# Nanobody variants against a minor tail protein

Target, a minor tail protein (possibly a single domain of it): MTTVTATVHDISGRPDDSHWTFSSDLREQDGVIITPRVVRVKPFNGELALTLPPGPVRVTHRQDRWLIDVPEEDSDLWDLIEAATD

Starting nanobody (VHH): QWQLVESGGGLVQAGGSLRLSCTASGFTFSNYLMGWYRQTAGNEREWVAFTSSGGGVLYADSVKGRFTISRDNAKNTVYLQMNSLKPEDTAVYYCAATDADDYIVSLGNMSYWGQGTPVTVSS

Predicted structure:
């Protein structure tokens, strides 16, 4: 399990506590079965934190959608999103 | 009181087919990831296939293209259609259920096990 964190602000620079959705499919990875998961989470005062299994995760926030690759090491979500868009 | 009851095992010639069934009772079937494991003498149980209530399926590499898992939530039943059987498929096959809220499935976190149904594939 990997801890993923982010600081989230709206266009005005204020904390944005709107919902994020993270979903992963039933899969096998390195001999381990990962259950399918859909997690909806609200940041608290713009601080988002959750645990995700390593591997592909679909992320939705407002109108944005990303397919990120969650590593073994604890990570900043924006770094993972940036890596996915390259 | 929960129960998983397997059926459909038996003796079959190589190249043949069998269909295993596992009927559940005593728990909310749709909340569980359902799967099949198999075990040969002197070895640990190994996973074969899994299916989620949302329709996801997953197969071990050794059975991909030959085995098909399915579930019928209305009948609380999971199936394993085994085609093109080989002698190395000989094992006791176990139905298993794990809570869909667990992130990772392991032998140690399985909620329910069936009694097992033996399958023998002769050459």
């Amino acid at each position: 399990m990997t801890t993923v964190t982010a600081t989230v602000h709206d266009i005005s620079g204020r904390p944005d506590d709107s919902h994020w959705t993270f979903s992963s499919d039933l899969r096998e990875q390195d001999g381990v079965i990962i259950t399918p998961r859909v997690v909806r989470v609200k940041p608290f005062n713009g601080e988002l934190a959750l645990t995700l299994p390593p591997g592909p995760v679909r992320v939705t926030h407002r109108q944005d959608r990303w397919l990120i690759d969650v590593p073994e090491e604890d990570s900043d979500l924006w770094d993972l999103i940036e890596a996915a868009t390259d | 009181q929960w129960q998983l009851v397997e059926s459909g095992g038996g003796l079959v010639q190589a190249g043949g087919s069998l269909r295993l069934s596992c009927t559940a009772s005593g728990f909310t079937f749709s909340n569980y990831l359902m799967g099949w494991y198999r075990q040969t003498a002197g070895n640990e149980r190994e996973w074969v296939a899994f299916t989620s209530s949302g329709g996801g399926v997953l197969y071990a590499d050794s059975v991909k293209g030959r085995f098909t898992i399915s579930r019928d939530n209305a009948k609380n039943t999971v199936y394993l259609q085994m085609n093109s059987l080989k002698p190395e498929d000989t094992a006791v096959y176990y139905c298993a259920a794990t809570d869909a809220d667990d992130y990772i499935v392991s032998l140690g976190n399985m909620s329910y096990w069936g009694q097992g149904t033996p399958v023998t594939v002769s050459s």

Residues are numbered sequentially along each chain, without an antibody numbering scheme. All structures and binding changes here were predicted by computation, and none was measured.

The site centred on the target's stretch from Leu26 to Arg37, which included both strands and loops. The nanobody's CDR3 ran alongside it, with Tyr103 and Val105 forming backbone hydrogen bonds to target Thr35 and Ile33, respectively. CDR1 Leu33, framework Trp47 and CDR2 Phe50 and Leu58 together covered a patch formed by target Leu26, Arg27, Glu28 and Ile33. All mutations below were in the nanobody.

## The CDR3 backbone pairing and the CDR2 patch

The first step, Phe50→Thr + Thr51→Phe in CDR2 with Tyr103→Trp + Ile104→Val in CDR3, was predicted to be beneficial and became the best design so far. Tyr103 had rested against target Met1 and Arg37. The larger tryptophan kept those contacts and the backbone pairing, reached target Phe22, Ser23, Ser24, Val39, Leu52 and Pro53, and hydrogen-bonded to the backbone of target Thr51. Val104 stayed on target Val32, while Thr50 only grazed target Ile33 and Phe51 had no lasting contact. Filling the pocket around position 103 plausibly drove the gain, though this step did not isolate it.

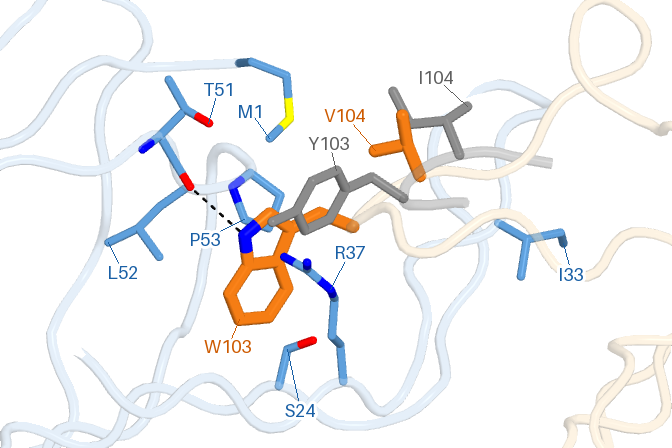
Tyr103→Trp + Ile104→Val, with old side chains gray, new ones orange and target residues, including Met1, Arg37 and Pro53, blue. The close-ups each come from a single predicted structure, whose polar contacts are dashed; only those that persist from model to model count as bonds in the text.

Gly56→Val + Leu58→His, both in CDR2, ranked far lower. Leu58 had spanned the patch from target Leu26 to Ile33, whereas Gly56 had only brushed target Leu26. The variant could not be placed reliably, so a polar ring on that patch and lost glycine flexibility both remained possible causes.

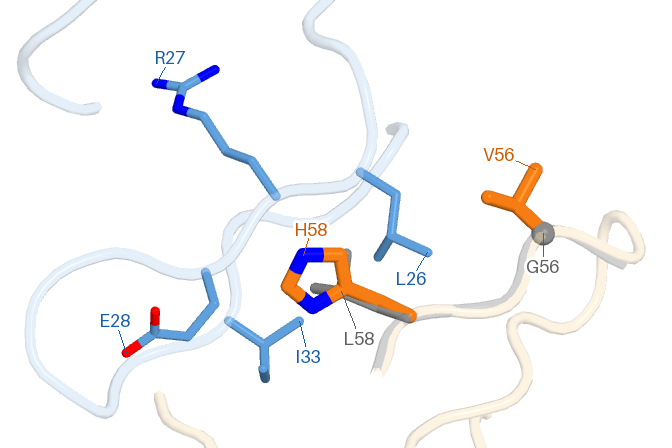
Gly56→Val + Leu58→His laid onto the earlier design's pose, near target Leu26, Arg27, Glu28 and Ile33.

With Val57→Thr + Val105→Thr, computed binding went down sharply. CDR2 Val57 had been peripheral, but Val105 had paired with the backbone of target Ile33. Threonine keeps valine's shape while introducing a hydroxyl, which may have suited that nonpolar neighbour poorly. No dependable structure was available to check this.

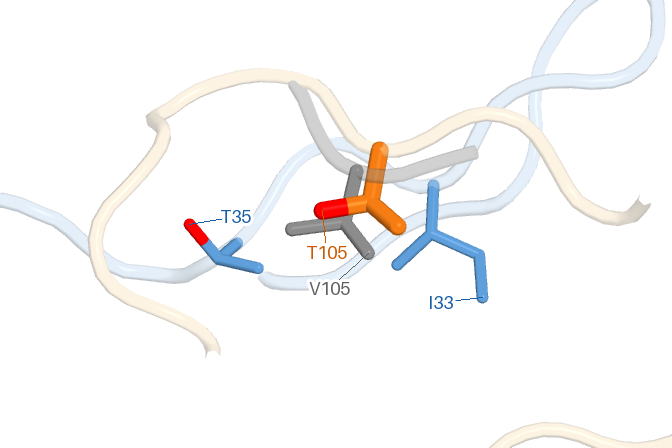
Val105→Thr beside target Ile33 and Thr35.

Trp103→Ser alone made the nanobody much less likely to bind, by the model. Its position on the target became uncertain, presumably because serine was far too small to replace the indole ring between target Met1, Val39 and Pro53.

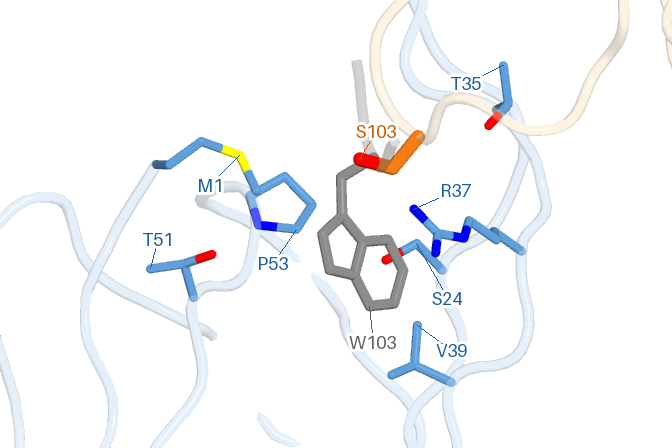
Trp103→Ser among target Met1, Ser24, Val39 and Pro53.

For Thr50→Val + Val57→Tyr + Leu58→Asp + Asp101→Gly, predicted affinity decreased steeply, and no trustworthy complex emerged. Aspartate at 58 would have put a negative charge near target Glu28, and glycine at 101 could not keep CDR3's salt bridge to target Arg37. Neither effect could be separated from the other mutations.

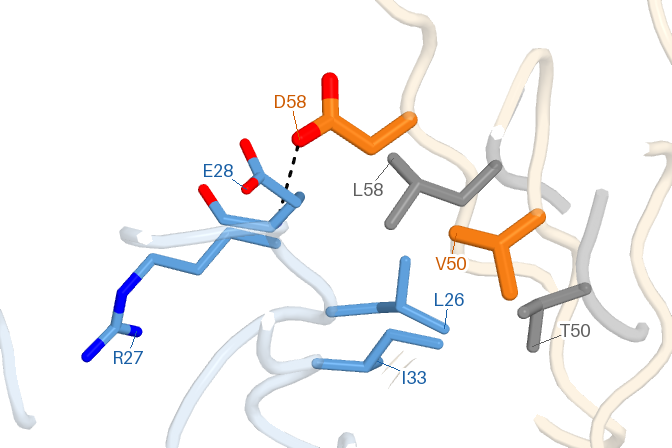
Thr50→Val + Leu58→Asp near target Leu26, Glu28 and Ile33.

Trp103→Tyr + Val104→Tyr was predicted to be deleterious. Tyr103 retained the backbone pairing but packed against only target Met1, Val39 and Pro53, with no bond to target Thr51. The nanobody's Asp101 also lost its salt bridge. Tyr104 added a contact with target Met1, apparently too little to compensate.

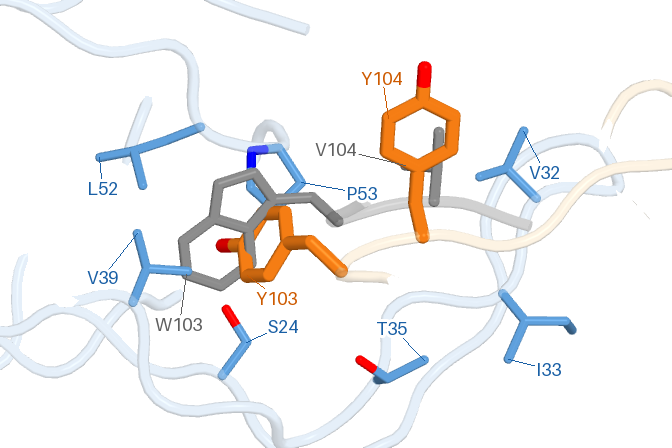
Trp103→Tyr + Val104→Tyr with target Val32, Thr35, Val39 and Pro53.

## Around target Leu26, Val32 and Thr35

Leu58→Val ranked higher and was carried forward. The shorter CDR2 side chain stayed on target Leu26 and Arg27 but no longer reached Glu28 or Ile33. The contacts alone did not explain the gain, although a compact, β-branched residue may have sat more comfortably on this patch.

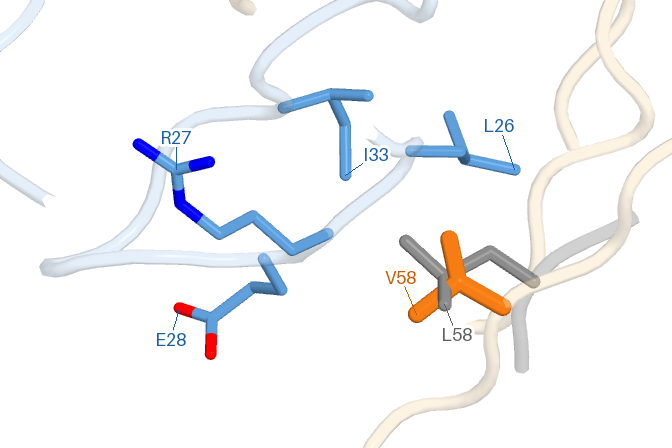
Leu58→Val against target Leu26, Arg27, Glu28 and Ile33.

Asp102→Asn + Trp103→Leu lowered computed binding. Asn102 made the same backbone hydrogen bond to target Thr35 as aspartate had. Leu103, however, packed only against target Val39 and Pro53, which made a partly emptied pocket the likelier cause.

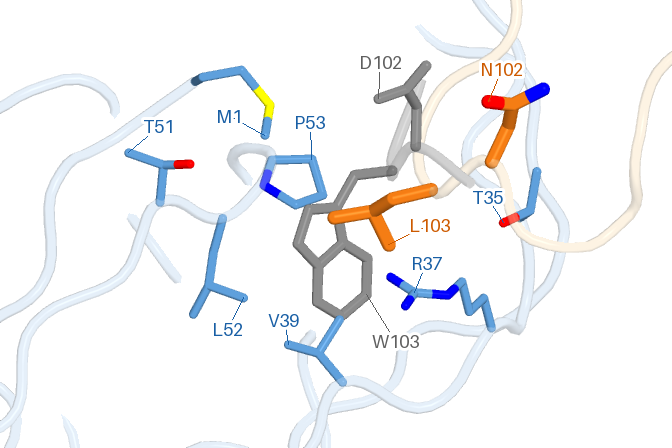
Asp102→Asn + Trp103→Leu near target Thr35, Arg37, Val39 and Pro53.

The CDR3 pair Asp102→Glu + Val105→Trp was predicted to be strongly deleterious. Both original residues had made backbone hydrogen bonds to the target, and Val105 had also leaned on target Thr35. A bulky indole might have disturbed that close pairing, but the modelled arrangement was too uncertain to tell.

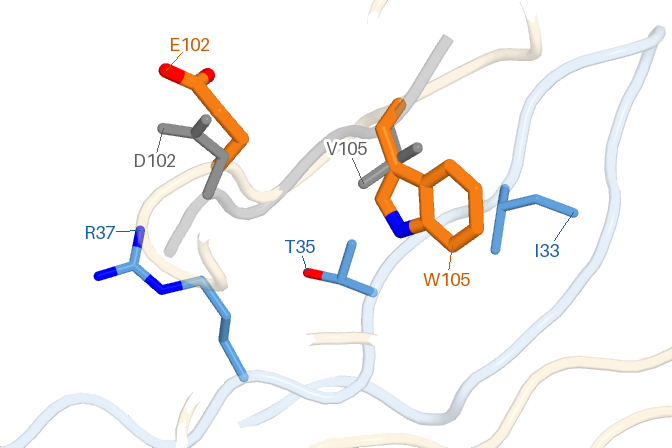
Asp102→Glu + Val105→Trp beside target Ile33, Thr35 and Arg37.

Val104→Ile, a return to the starting residue, was predicted to be neutral, so valine stayed. Isoleucine touched target Met1 and Ile34 as well as Val32. Extra contacts at this position thus brought no evident benefit.

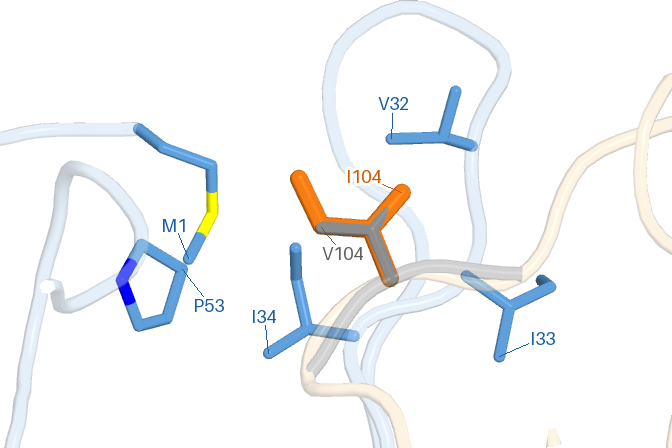
Val104→Ile with target Met1, Val32 and Ile34.

Gly56→Thr left predicted affinity about unchanged and was not kept. Threonine settled against target Leu26, which glycine had hardly reached. Since position 56 could accept a branched side chain, histidine became the stronger suspect in the earlier Gly56→Val + Leu58→His step.

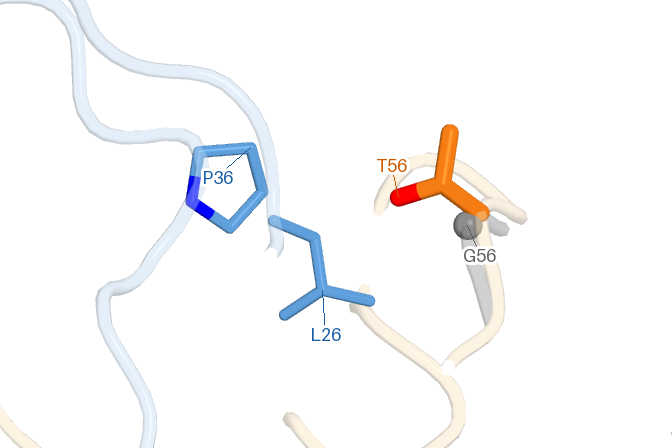
Gly56→Thr near target Leu26 and Pro36.

## The target Ile33 patch and the pocket by target Pro53

Thr50→Phe + Val58→Leu + Asp101→Asn + Trp103→Tyr ranked far below the best design so far. Phe50 and Leu58 widened CDR2's contact around target Ile33, but uncharged Asn101 lost the salt bridge to target Arg37. Tyr103 hydrogen-bonded to target Ser24 while filling less of the pocket. The step also undid the favourable valine at 58, so several losses may have added up.

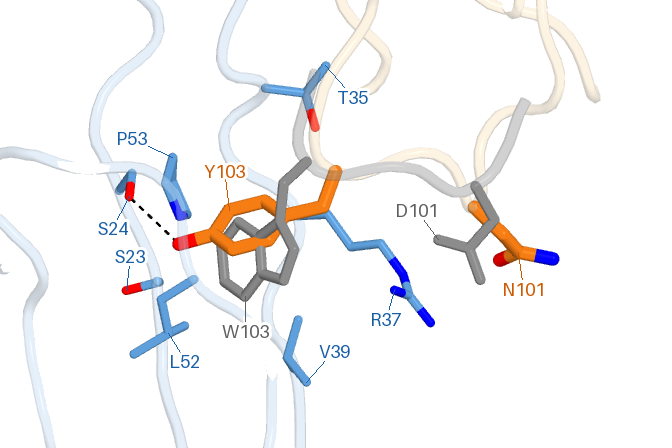
Asp101→Asn + Trp103→Tyr with target Ser24, Arg37, Val39 and Pro53.

With Thr50→Phe + Phe51→Thr, which restored both starting residues, predicted affinity increased, and this became the best design so far. Phe50 lay against target Ile33, where threonine had made only a glancing contact, and position 51 shed a ring that had no steady partner on the target. Elsewhere, the nanobody's Leu33 gained target Leu26 and Pro36 as its Ser52 drew back from them, and Trp47 bonded to the backbone of target Gly31. Better cover of the nonpolar patch was a plausible reason, though the two mutations were not separated.

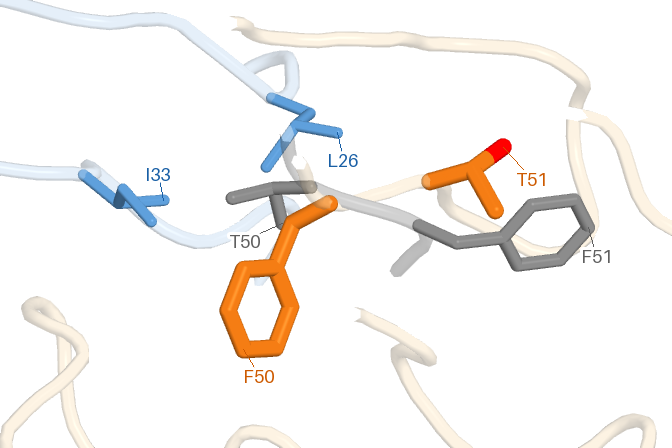
Thr50→Phe + Phe51→Thr beside target Leu26 and Ile33.

Phe50→Trp + Asp101→Tyr made binding less likely, by the model. Trp50 still met target Ile33, and Tyr101 kept the backbone hydrogen bond to target Arg37, but Trp47 lost its bond to target Gly31. The larger ring at 50 may have shifted its neighbour, or removing a negative charge near the arginine may have mattered.

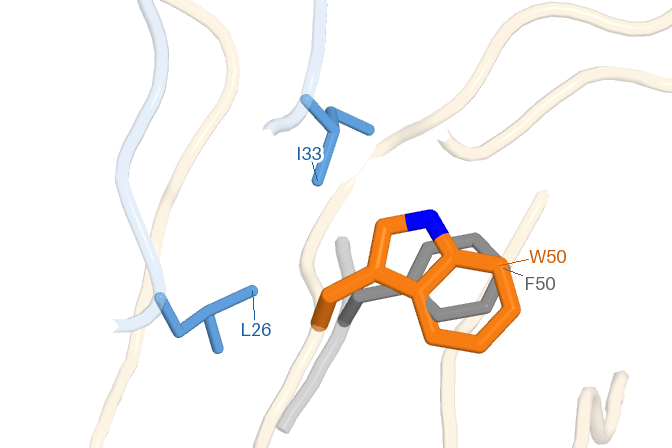
Phe50→Trp near target Leu26 and Ile33.

Computed binding fell greatly with Val58→His. In the best design so far, Val58 touched target Leu26, Arg27, Glu28 and Ile33, whereas the histidine variant found no convincing placement. This single mutation suggested that a larger, polar ring fitted the patch poorly.

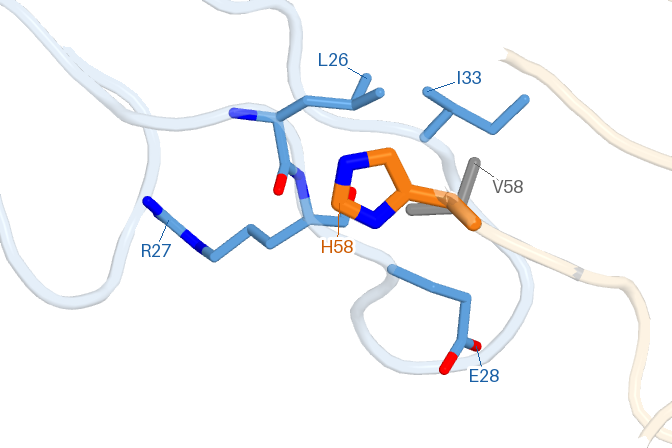
Val58→His laid onto the earlier design's pose, with target Leu26, Arg27, Glu28 and Ile33.

Leu33→Gly + Ser52→Val + Ala100→Gln + Val105→Phe, spread across all three CDRs, ranked much lower. Gly33 gave up leucine's packing on target Leu26 and Pro36, and Gln100 lost alanine's contact with target Thr35. Trp47 and Val58 also came away from target Ile33. New contacts, including Val52 with target Leu26 and Phe105 with target Thr35, apparently could not offset these losses.

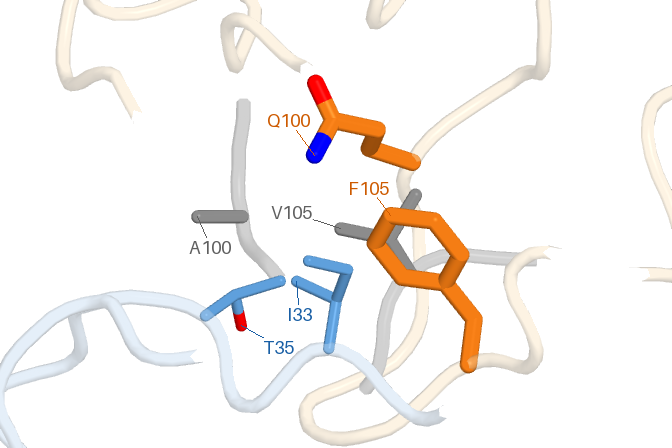
Ala100→Gln + Val105→Phe beside target Ile33 and Thr35.

In CDR1, Leu33→Phe was predicted to be deleterious. The ring kept target Pro36 but traded target Leu26 for Thr35. Trp47 lost its hydrogen bond and Val58 lost target Glu28 and Ile33, suggesting that the added bulk nudged this face of the nanobody out of place.

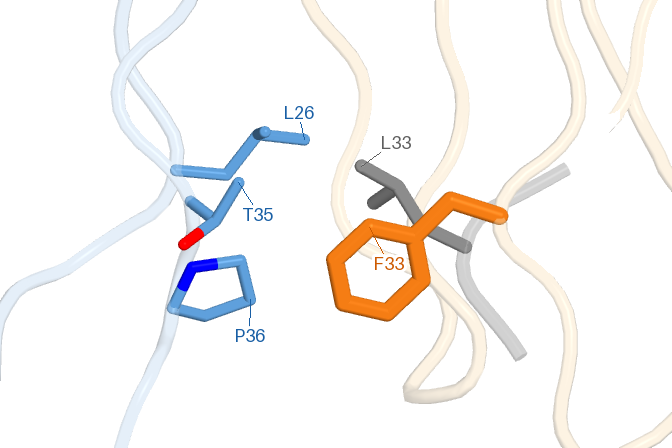
Leu33→Phe with target Leu26, Thr35 and Pro36.

Phe50→Tyr + Trp103→Thr brought a large decrease in predicted affinity. Tyr50 remained on target Ile33, while Thr103 kept only the backbone hydrogen bonds to target Thr35. The vacated pocket probably dominated, although Leu33 and Trp47 of the nanobody also lost contacts.

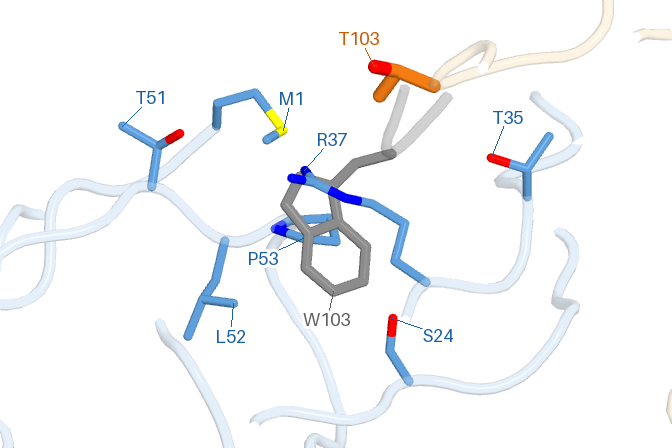
Trp103→Thr among target Met1, Ser24, Thr35 and Pro53.

On its own, Trp103→Leu ranked far lower. Leucine preserved the backbone pairing but packed only against target Pro53 and could not bond to target Thr51. Hydrophobic character alone therefore seemed insufficient here. The drop was larger than when this mutation accompanied Asp102→Asn, but the two steps began from different designs.

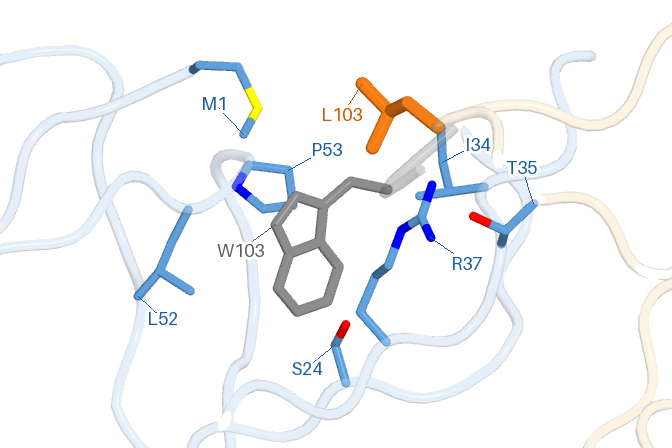
Trp103→Leu among target Met1, Thr35, Leu52 and Pro53.

## The whole interface

The best design overall came from the Thr50→Phe + Phe51→Thr step. It differed from the start by Leu58→Val + Tyr103→Trp + Ile104→Val and ranked far higher, although confidence in its predicted interface was only moderate.

Final nanobody: QWQLVESGGGLVQAGGSLRLSCTASGFTFSNYLMGWYRQTAGNEREWVAFTSSGGGVVYADSVKGRFTISRDNAKNTVYLQMNSLKPEDTAVYYCAATDADDWVVSLGNMSYWGQGTPVTVSS

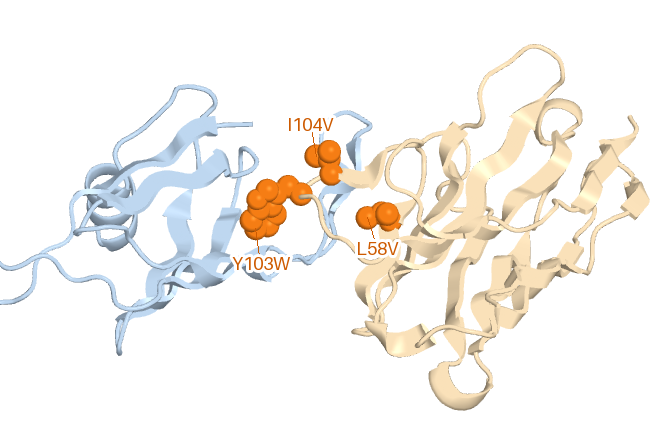
The final complex, with the target pale blue, the nanobody pale orange and side chains that differ from the start as orange spheres.

The predictions favoured a CDR3 that paired its backbone with target Ile33 and Thr35 and placed tryptophan at 103, where a broad ring could both fill the pocket and hydrogen-bond to target Thr51. Every variant that replaced this tryptophan ranked lower, even when the backbone pairing survived. Valine and isoleucine served about equally at 104. Aspartate at 101, near target Arg37, and valine at 105 were the safer choices, though both were changed only alongside other mutations.

Over target Leu26 and Ile33, the model preferred nonpolar side chains of a particular size: leucine at nanobody position 33, valine at 58, and phenylalanine at 50 together with threonine at 51. Position 56 tolerated glycine or threonine. The predictions argued against smaller residues at 103, histidine at 58 and phenylalanine at 33, and less directly against a negative charge at 58 or an aromatic ring at 105.